The target was a stress-response A/B barrel domain-containing protein from Actinomycetes.

Target sequence: MIVNLLRFRFRDDVTEAGRDAVLAAMRRTAGVESAAFGTVGRDLGDPAEGYTHAYCVGVADIAALERYLHDPVHLAGDDVILPSLARLSAVRFTDDADPETGAKMGELVRAKLEKYPDWERQLKAIPA

Starting nanobody, numbered sequentially along the chain: QVQLVESGGGLVQVGGSLRLSCVVSGSISNFNDIGWYRQAPGKRREMVADIFFLNFTGYAGSVKGRFTISRDNAKKTSYLQMNNVKPEDTGVYYCRLKDDDDYWGQGTQVTVSS

Structure prediction before any mutation:
Amino acid sequence: MIVNLLRFRFRDDVTEAGRDAVLAAMRRTAGVESAAFGTVGRDLGDPAEGYTHAYCVGVADIAALERYLHDPVHLAGDDVILPSLARLSAVRFTDDADPETGAKMGELVRAKLEKYPDWERQLKAIPA
Amino acid sequence: QVQLVESGGGLVQVGGSLRLSCVVSGSISNFNDIGWYRQAPGKRREMVADIFFLNFTGYAGSVKGRFTISRDNAKKTSYLQMNNVKPEDTGVYYCRLKDDDDYWGQGTQVTVSS
Repeated sequence: MIVNLLRFRFRDDVTEAGRDAVLAAMRRTAGVESAAFGTVGRDLGDPAEGYTHAYCVGVADIAALERYLHDPVHLAGDDVILPSLARLSAVRFTDDADPETGAKMGELVRAKLEKYPDWERQLKAIPA
Repeated sequence: QVQLVESGGGLVQVGGSLRLSCVVSGSISNFNDIGWYRQAPGKRREMVADIFFLNFTGYAGSVKGRFTISRDNAKKTSYLQMNNVKPEDTGVYYCRLKDDDDYWGQGTQVTVSS
């Protein structure tokens, strides 16, 4: 199992309808075939950390991660999601015993960045 | 003006270890995409390791399991821990920061001797 946990905050200029559209897109992405589980909702952590929401998805293995990263639903969702974010952080973990799992994940993400330059640009535009 | 200064290069025996550092100074928009490249004599500069977008890491196949990239965001410093070095690791090691522009250091020489 490989888990990706995102914490995020919307840009101030995103409307209520815009936020609802982003959350709906995230729910669709969390429900793709390759996702073993996923959810999106309110961040219950310290508001002083600057996040309001969290997204979590789990995929079974590296093969499922590859299908997840390239799923058309996920790609289309990111076009709605990424421009609306003012802050984004990620925590990743795995229970896979293969010590190469992190490196293999990095290779898949690098391949996605190379294949989809707009995706890379949108992600890098999110403030740190 | 943005400057990248590498340090920690030198002579190391086969099977030994070496730690490279890259200190970034100046006004940068982010420190998200920092990496190490190397150039052996007569070869093209190649990626060795990087940290990119949301703390993903990447490694060249030839260094996987032996090298580790890390960073200290507060110090604007990247590290390359080189373990179990081999003769083919010999070359000039460059730090790269991809911000709005590409910034490169001047490089540090690593020489692996038997």

All structures and binding outcomes described here were computed, not measured in the lab.

## Mutant 1: L54K + T57P

The double mutant L54K + T57P was predicted to bind worse than the starting nanobody. Both mutations sat in CDR2, where one swapped a hydrophobic side chain for a positive charge and the other restricted the backbone. Neither sequence could be placed reliably on the target, so there were no contacts to explain the difference. The starting design remained the current lead.

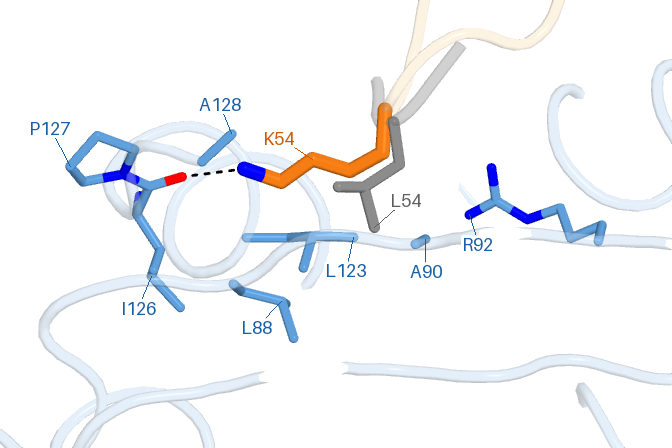
L54K near target residues L88, A90, R92 and L123, with the old side chain in gray, the new one in orange and the target's residues in blue. Each close-up shows one of several predicted models, with close polar atoms joined by dashes; the text goes by what most predictions agree on, which may be fewer bonds.

## Mutant 2: F52Y

F52Y was expected to reduce affinity. It added a polar hydroxyl to an aromatic ring in CDR2, but the binding position was uncertain both before and after, leaving the cause unclear. The mutation was dropped.

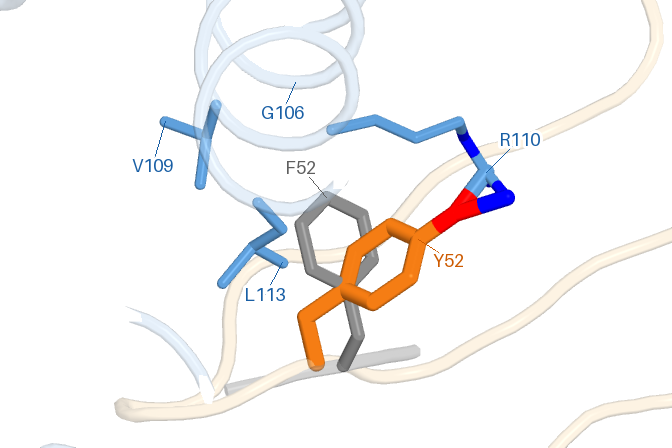
F52Y with target residues G106, V109, R110 and L113.

## Mutant 3: D50Y + L54V

With D50Y + L54V, the nanobody was predicted to bind worse than the current lead. CDR2 lost a negative charge at position 50 and took a shorter hydrophobic side chain at 54. Again there was no trustworthy model of the complex to interpret, and the starting sequence stayed in place.

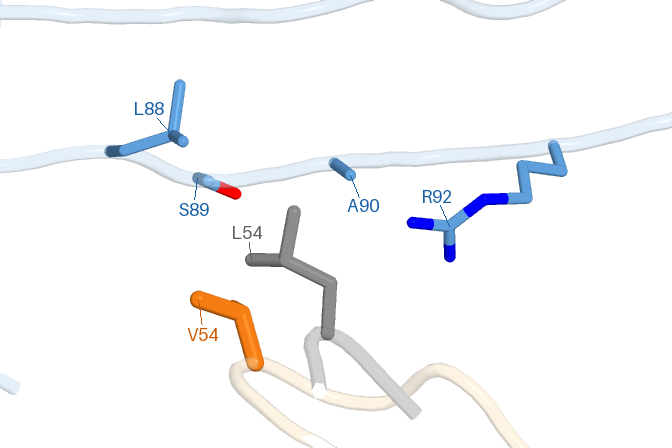
L54V with target residues L88, S89, A90 and R92.

## Mutant 4: S29N + D100L

S29N + D100L was expected to enhance affinity, and the nanobody now settled into a well-defined position. In CDR1, the new N29 hydrogen-bonded to the backbone of the target's K124, while its own backbone bonded to that of A128 at the target's C-terminus. In CDR3, L100 made no consistent contact with the target.

Asparagine's amide is a good partner for exposed backbone, which made N29 a plausible anchor. Removing the charge at position 100 could also have helped, however, and this mutant could not separate the effects. It became the current lead.

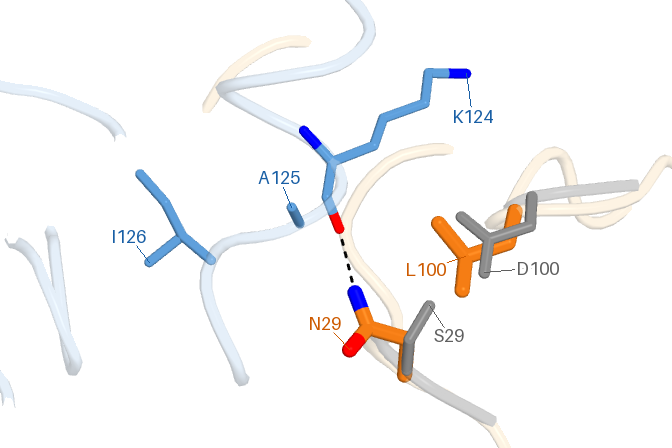
S29N + D100L beside target residues K124, A125 and I126, with the old binder laid onto the new pose.

## Mutant 5: F52Y

Tried on the new background, F52Y was predicted to destabilize the complex. The binder's F52 had rested against G106, V109, R110 and L113 on a target helix. Tyrosine kept G106 and R110 and formed a hydrogen bond to the G106 backbone, but lost V109 and L113. An unfavorable close approach between the binder's K98 and the target's K124 also disappeared.

The new bond and the relieved repulsion apparently did not make up for the lost hydrophobic packing. F52 was retained.

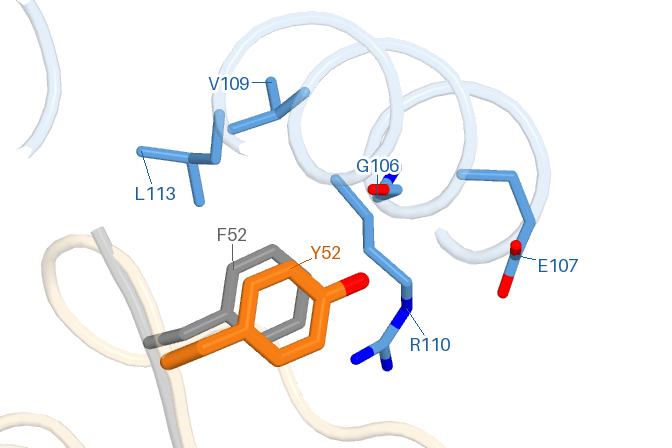
F52Y against target residues G106, E107, V109, R110 and L113.

## Mutant 6: N29A

The N29A mutant was predicted to bind worse than the current lead. Alanine kept neither the hydrogen bond to the target's K124 backbone nor the one to A128, and the neighboring binder residue N30 lost its bond to the backbone of the target's I126.

This single mutation supported a role for the asparagine, which seemed to help hold CDR1 along the target's tail. N29 stayed.

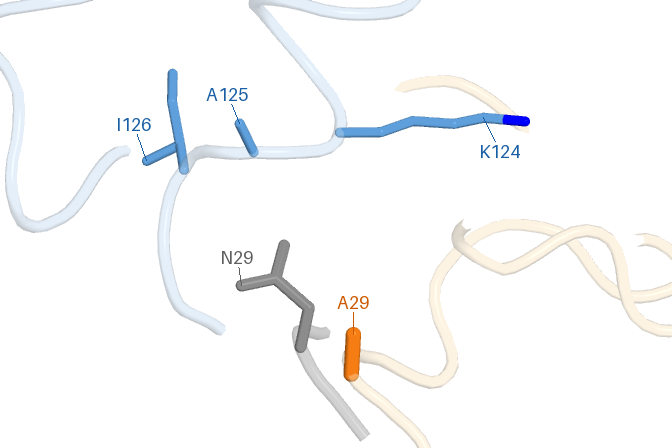
N29A with target residues K124, A125 and I126.

## Mutant 7: L54W + F56A

L54W + F56A was expected to reduce affinity sharply. In the current lead, the binder's L54 lay against L88 and A90 on a target strand and made a backbone hydrogen bond to R92. The binder's F56 covered R92 and the target's helical residues M105, G106 and V109. The mutant could no longer be positioned with confidence.

Alanine may have left a gap where the ring had been, tryptophan may have been too bulky, or both. Neither mutation was kept.

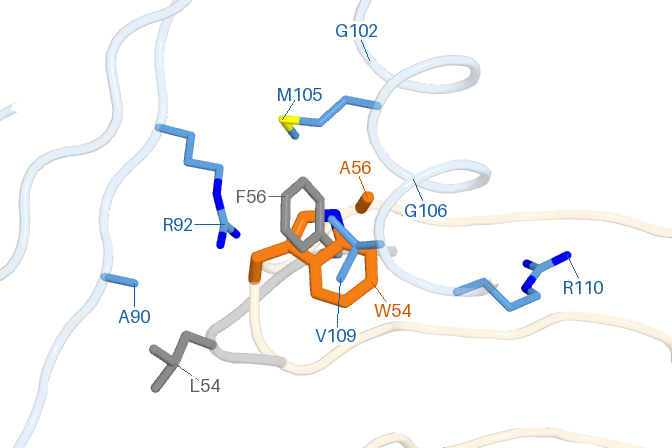
L54W + F56A with target residues A90, R92, M105, G106 and V109.

## Mutant 8: F53W + L54Y

Predicted binding was essentially unchanged by F53W + L54Y. The binder's F53 had contacted the target's V109, W119 and L123. Tryptophan kept V109 and L123 but lost W119. At position 54, tyrosine touched L88 and A90 just as leucine had, and both binder positions preserved their backbone hydrogen bonds to the target's R92.

This part of CDR2 seemed to tolerate larger aromatic groups, although a gain at one site might have masked a loss at the other. The current lead was unchanged.

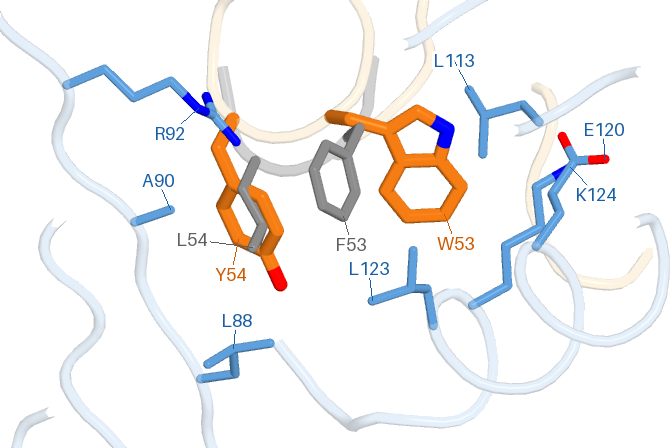
F53W + L54Y with target residues L88, A90, R92, L113 and L123.

## Mutant 9: N29W + D50Y

N29W + D50Y was predicted to destabilize the complex severely. It replaced both the asparagine that bonded to the target's C-terminal backbone and the aspartate that formed a salt bridge with the target's R110. No dependable binding position remained.

Large rings were probably poor substitutes for these compact polar groups, though the damage could not be assigned to either mutation alone. Both were discarded.

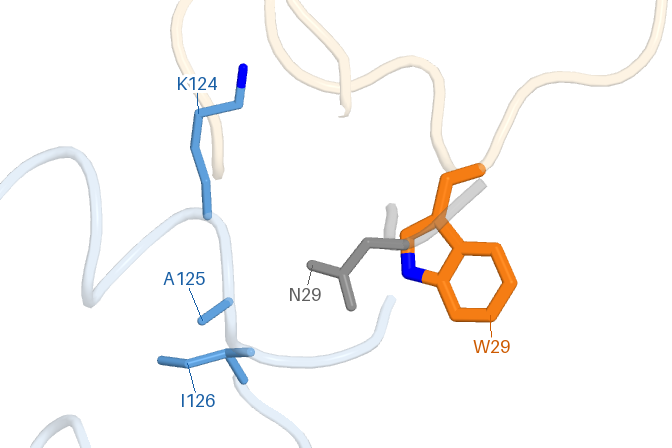
N29W with target residues K124, A125 and I126.

## Mutant 10: L54F

L54F was predicted to bind better than the current lead. Where leucine had touched the target's L88 and A90, phenylalanine contacted A90, V109, W119 and L123, while keeping the backbone hydrogen bond to R92. The binder's F53 lost V109 and its own bond to R92, and both it and the binder's L100 came to rest against the target's K124. The bond from binder N30 to target I126 was also lost.

The larger, fully nonpolar side chain probably filled the hydrophobic space between strand and helices more effectively. L54F was carried forward.

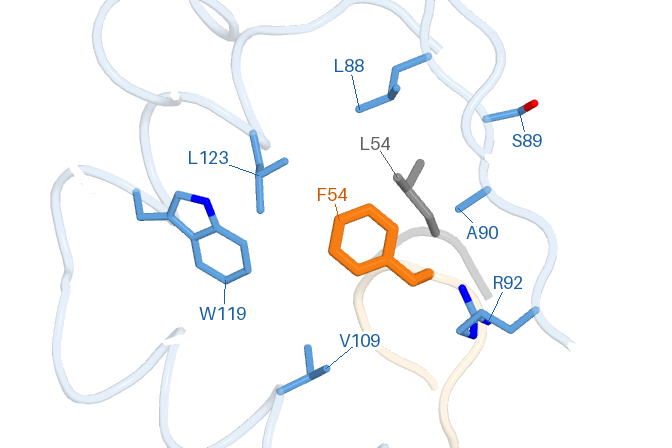
L54F among target residues L88, A90, R92, V109, W119 and L123.

## Mutant 11: D99A

The CDR3 mutation D99A was expected to enhance affinity. Aspartate and alanine both only grazed the target's K124, so direct contact did not explain the gain. Elsewhere, the binder's D33 formed a salt bridge with K124, and its F53 leaned on the target's R92 and recovered the backbone bond to it. Meanwhile, binder residues N29 and N30 lost hydrogen bonds to the K124 backbone, and F52 lost the target's L113.

One possibility was that removing a nearby acid freed the lysine to pair with D33. This mutant became the current lead.

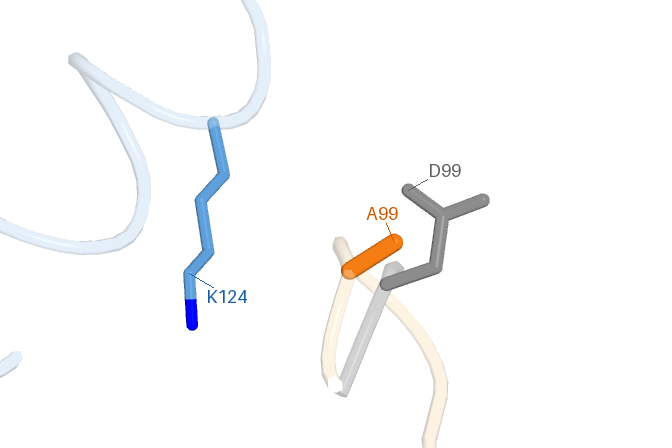
D99A beside the target's K124.

## Mutant 12: F53Y

F53Y was predicted to leave affinity about the same. Phenylalanine had contacted the target's R92, V109, W119 and L123. Tyrosine instead lay against L123 and K124, trading the backbone bond to R92 for a hydrogen bond to the K124 backbone.

The binder's N29 and N30 regained their bonds to K124, and F52 touched L113 again. However, the D33 salt bridge broke, and F54 lost the contacts it had by then made with the target's L88 and S89. Gains and losses appeared to cancel, and the mutation was not adopted.

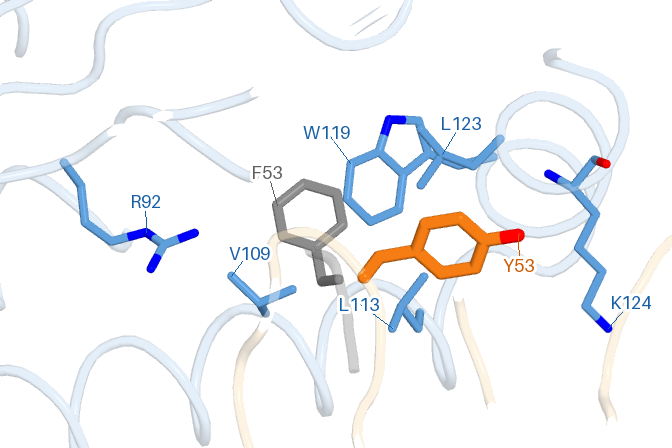
F53Y with target residues R92, V109, W119, L123 and K124.

## Mutant 13: N30P + N32D + F53Y

The triple mutant N30P + N32D + F53Y was predicted to stabilize the complex. Neither CDR1 asparagine had been in regular contact with the target, and their replacements made only glancing contact, P30 with the target's L88 and D32 with its K124. This time Y53 stayed against V109, W119 and L123, though it lost R92. The binder's S27 also reached the target's A128.

Since F53Y alone had been neutral, the benefit probably required at least one of the CDR1 mutations. Proline may have stiffened the loop, and aspartate may have complemented the nearby lysine, but the contacts did not settle this. All three mutations entered the current lead.

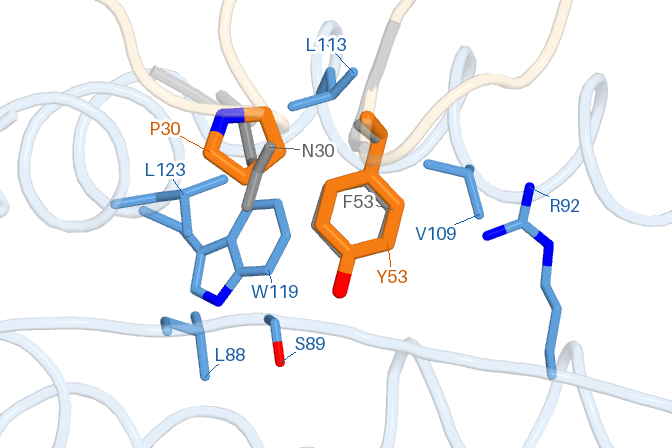
F53Y and N30P with target residues L88, R92, V109, W119 and L123.

## Mutant 14: D50E + F56Q

D50E + F56Q was expected to reduce affinity. The longer glutamate preserved the salt bridge to the target's R110. Glutamine touched G106 and hydrogen-bonded to its backbone, but gave up the contacts F56 had made with the target's R92, M105 and V109. Elsewhere on the binder, Y53 gained a backbone bond to R92, L100 reached the target's R121, and S27 lost A128.

The missing ring was the likelier cause, although D50E was not tested alone. The pair was set aside.

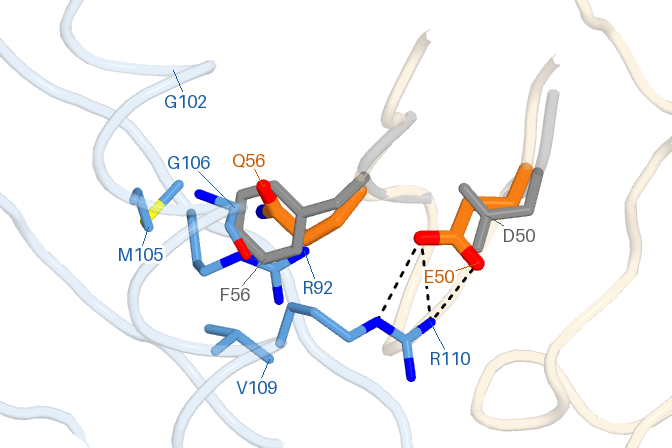
F56Q + D50E with target residues R92, M105, G106, V109 and R110.

## Mutant 15: F52W

With F52W, the nanobody was predicted to bind far worse. Tryptophan still touched the target's G106 and R110 but, like tyrosine before it, lost V109. In CDR1, S27 and N29 no longer rested on the target's A128, while F31 picked up its L88.

Those distant changes suggested that the bulkier ring had shifted the nanobody on the target. Phenylalanine seemed the best fit of the three aromatics and was kept.

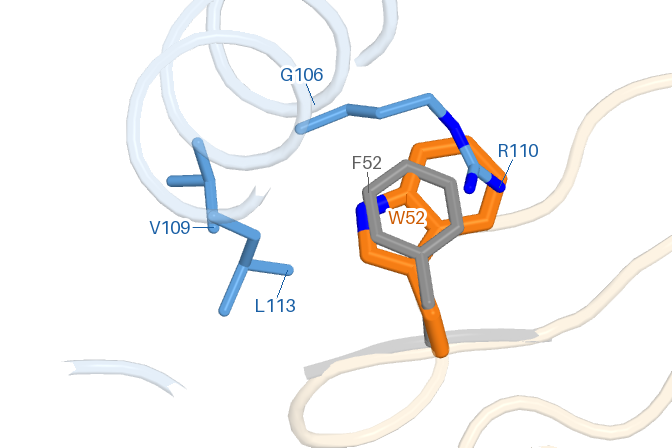
F52W against target residues G106, V109, R110 and L113.

## What the predictions favor

The best design was mutant 13, carrying S29N + N30P + N32D + F53Y + L54F + D99A + D100L. It was predicted to bind far better than the starting nanobody, with a confidently modelled interface.

Final sequence: QVQLVESGGGLVQVGGSLRLSCVVSGSINPFDDIGWYRQAPGKRREMVADIFYFNFTGYAGSVKGRFTISRDNAKKTSYLQMNNVKPEDTGVYYCRLKALDDYWGQGTQVTVSS

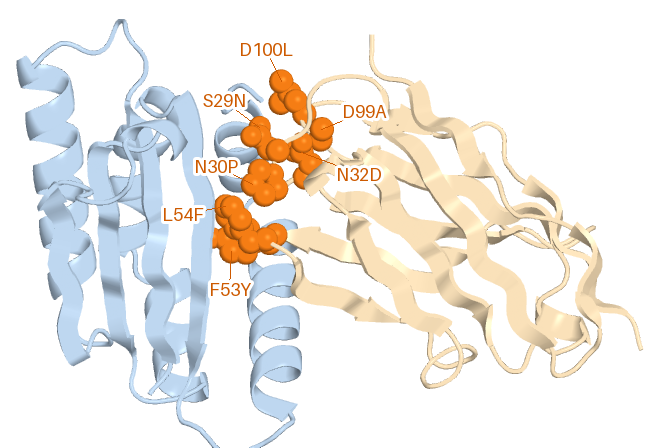
The whole final complex, with the target in pale blue, the binder in pale orange and the side chains that differ from the start as orange spheres.

The predictions favor an aromatic CDR2 spread over the target's strand and helices. In the final model, the binder's F52 covered G106, V109 and R110, and F56 covered R92, M105, G106 and V109. F54 lay along L88, S89 and A90 and made a backbone bond to R92. Phenylalanine is preferred at all three positions. Binder position 53, facing V109, W119 and L123, appears more forgiving and accepts phenylalanine or tyrosine.

Around that core, the models favor complementary charges: binder D50 with target R110, binder D33 with target K124, and binder K98 with target E120, although D33 also sat unfavorably close to E120. Asparagine is favored at binder position 29, where it ended up bonding to the backbone of the target's I126 and P127. The binder's F31 added hydrophobic contact with L123, K124 and I126, as did L100 with K124 and A125. Alanine is preferred over aspartate at binder position 99.

The predictions argue against enlarging F52 or removing the amide of N29. Less certainly, because these mutations came in pairs, they also argue against losing the ring at position 56 or the acid at position 50. At positions 52 and 56, mutants that gained a hydrogen bond at the cost of hydrophobic packing were predicted to bind worse.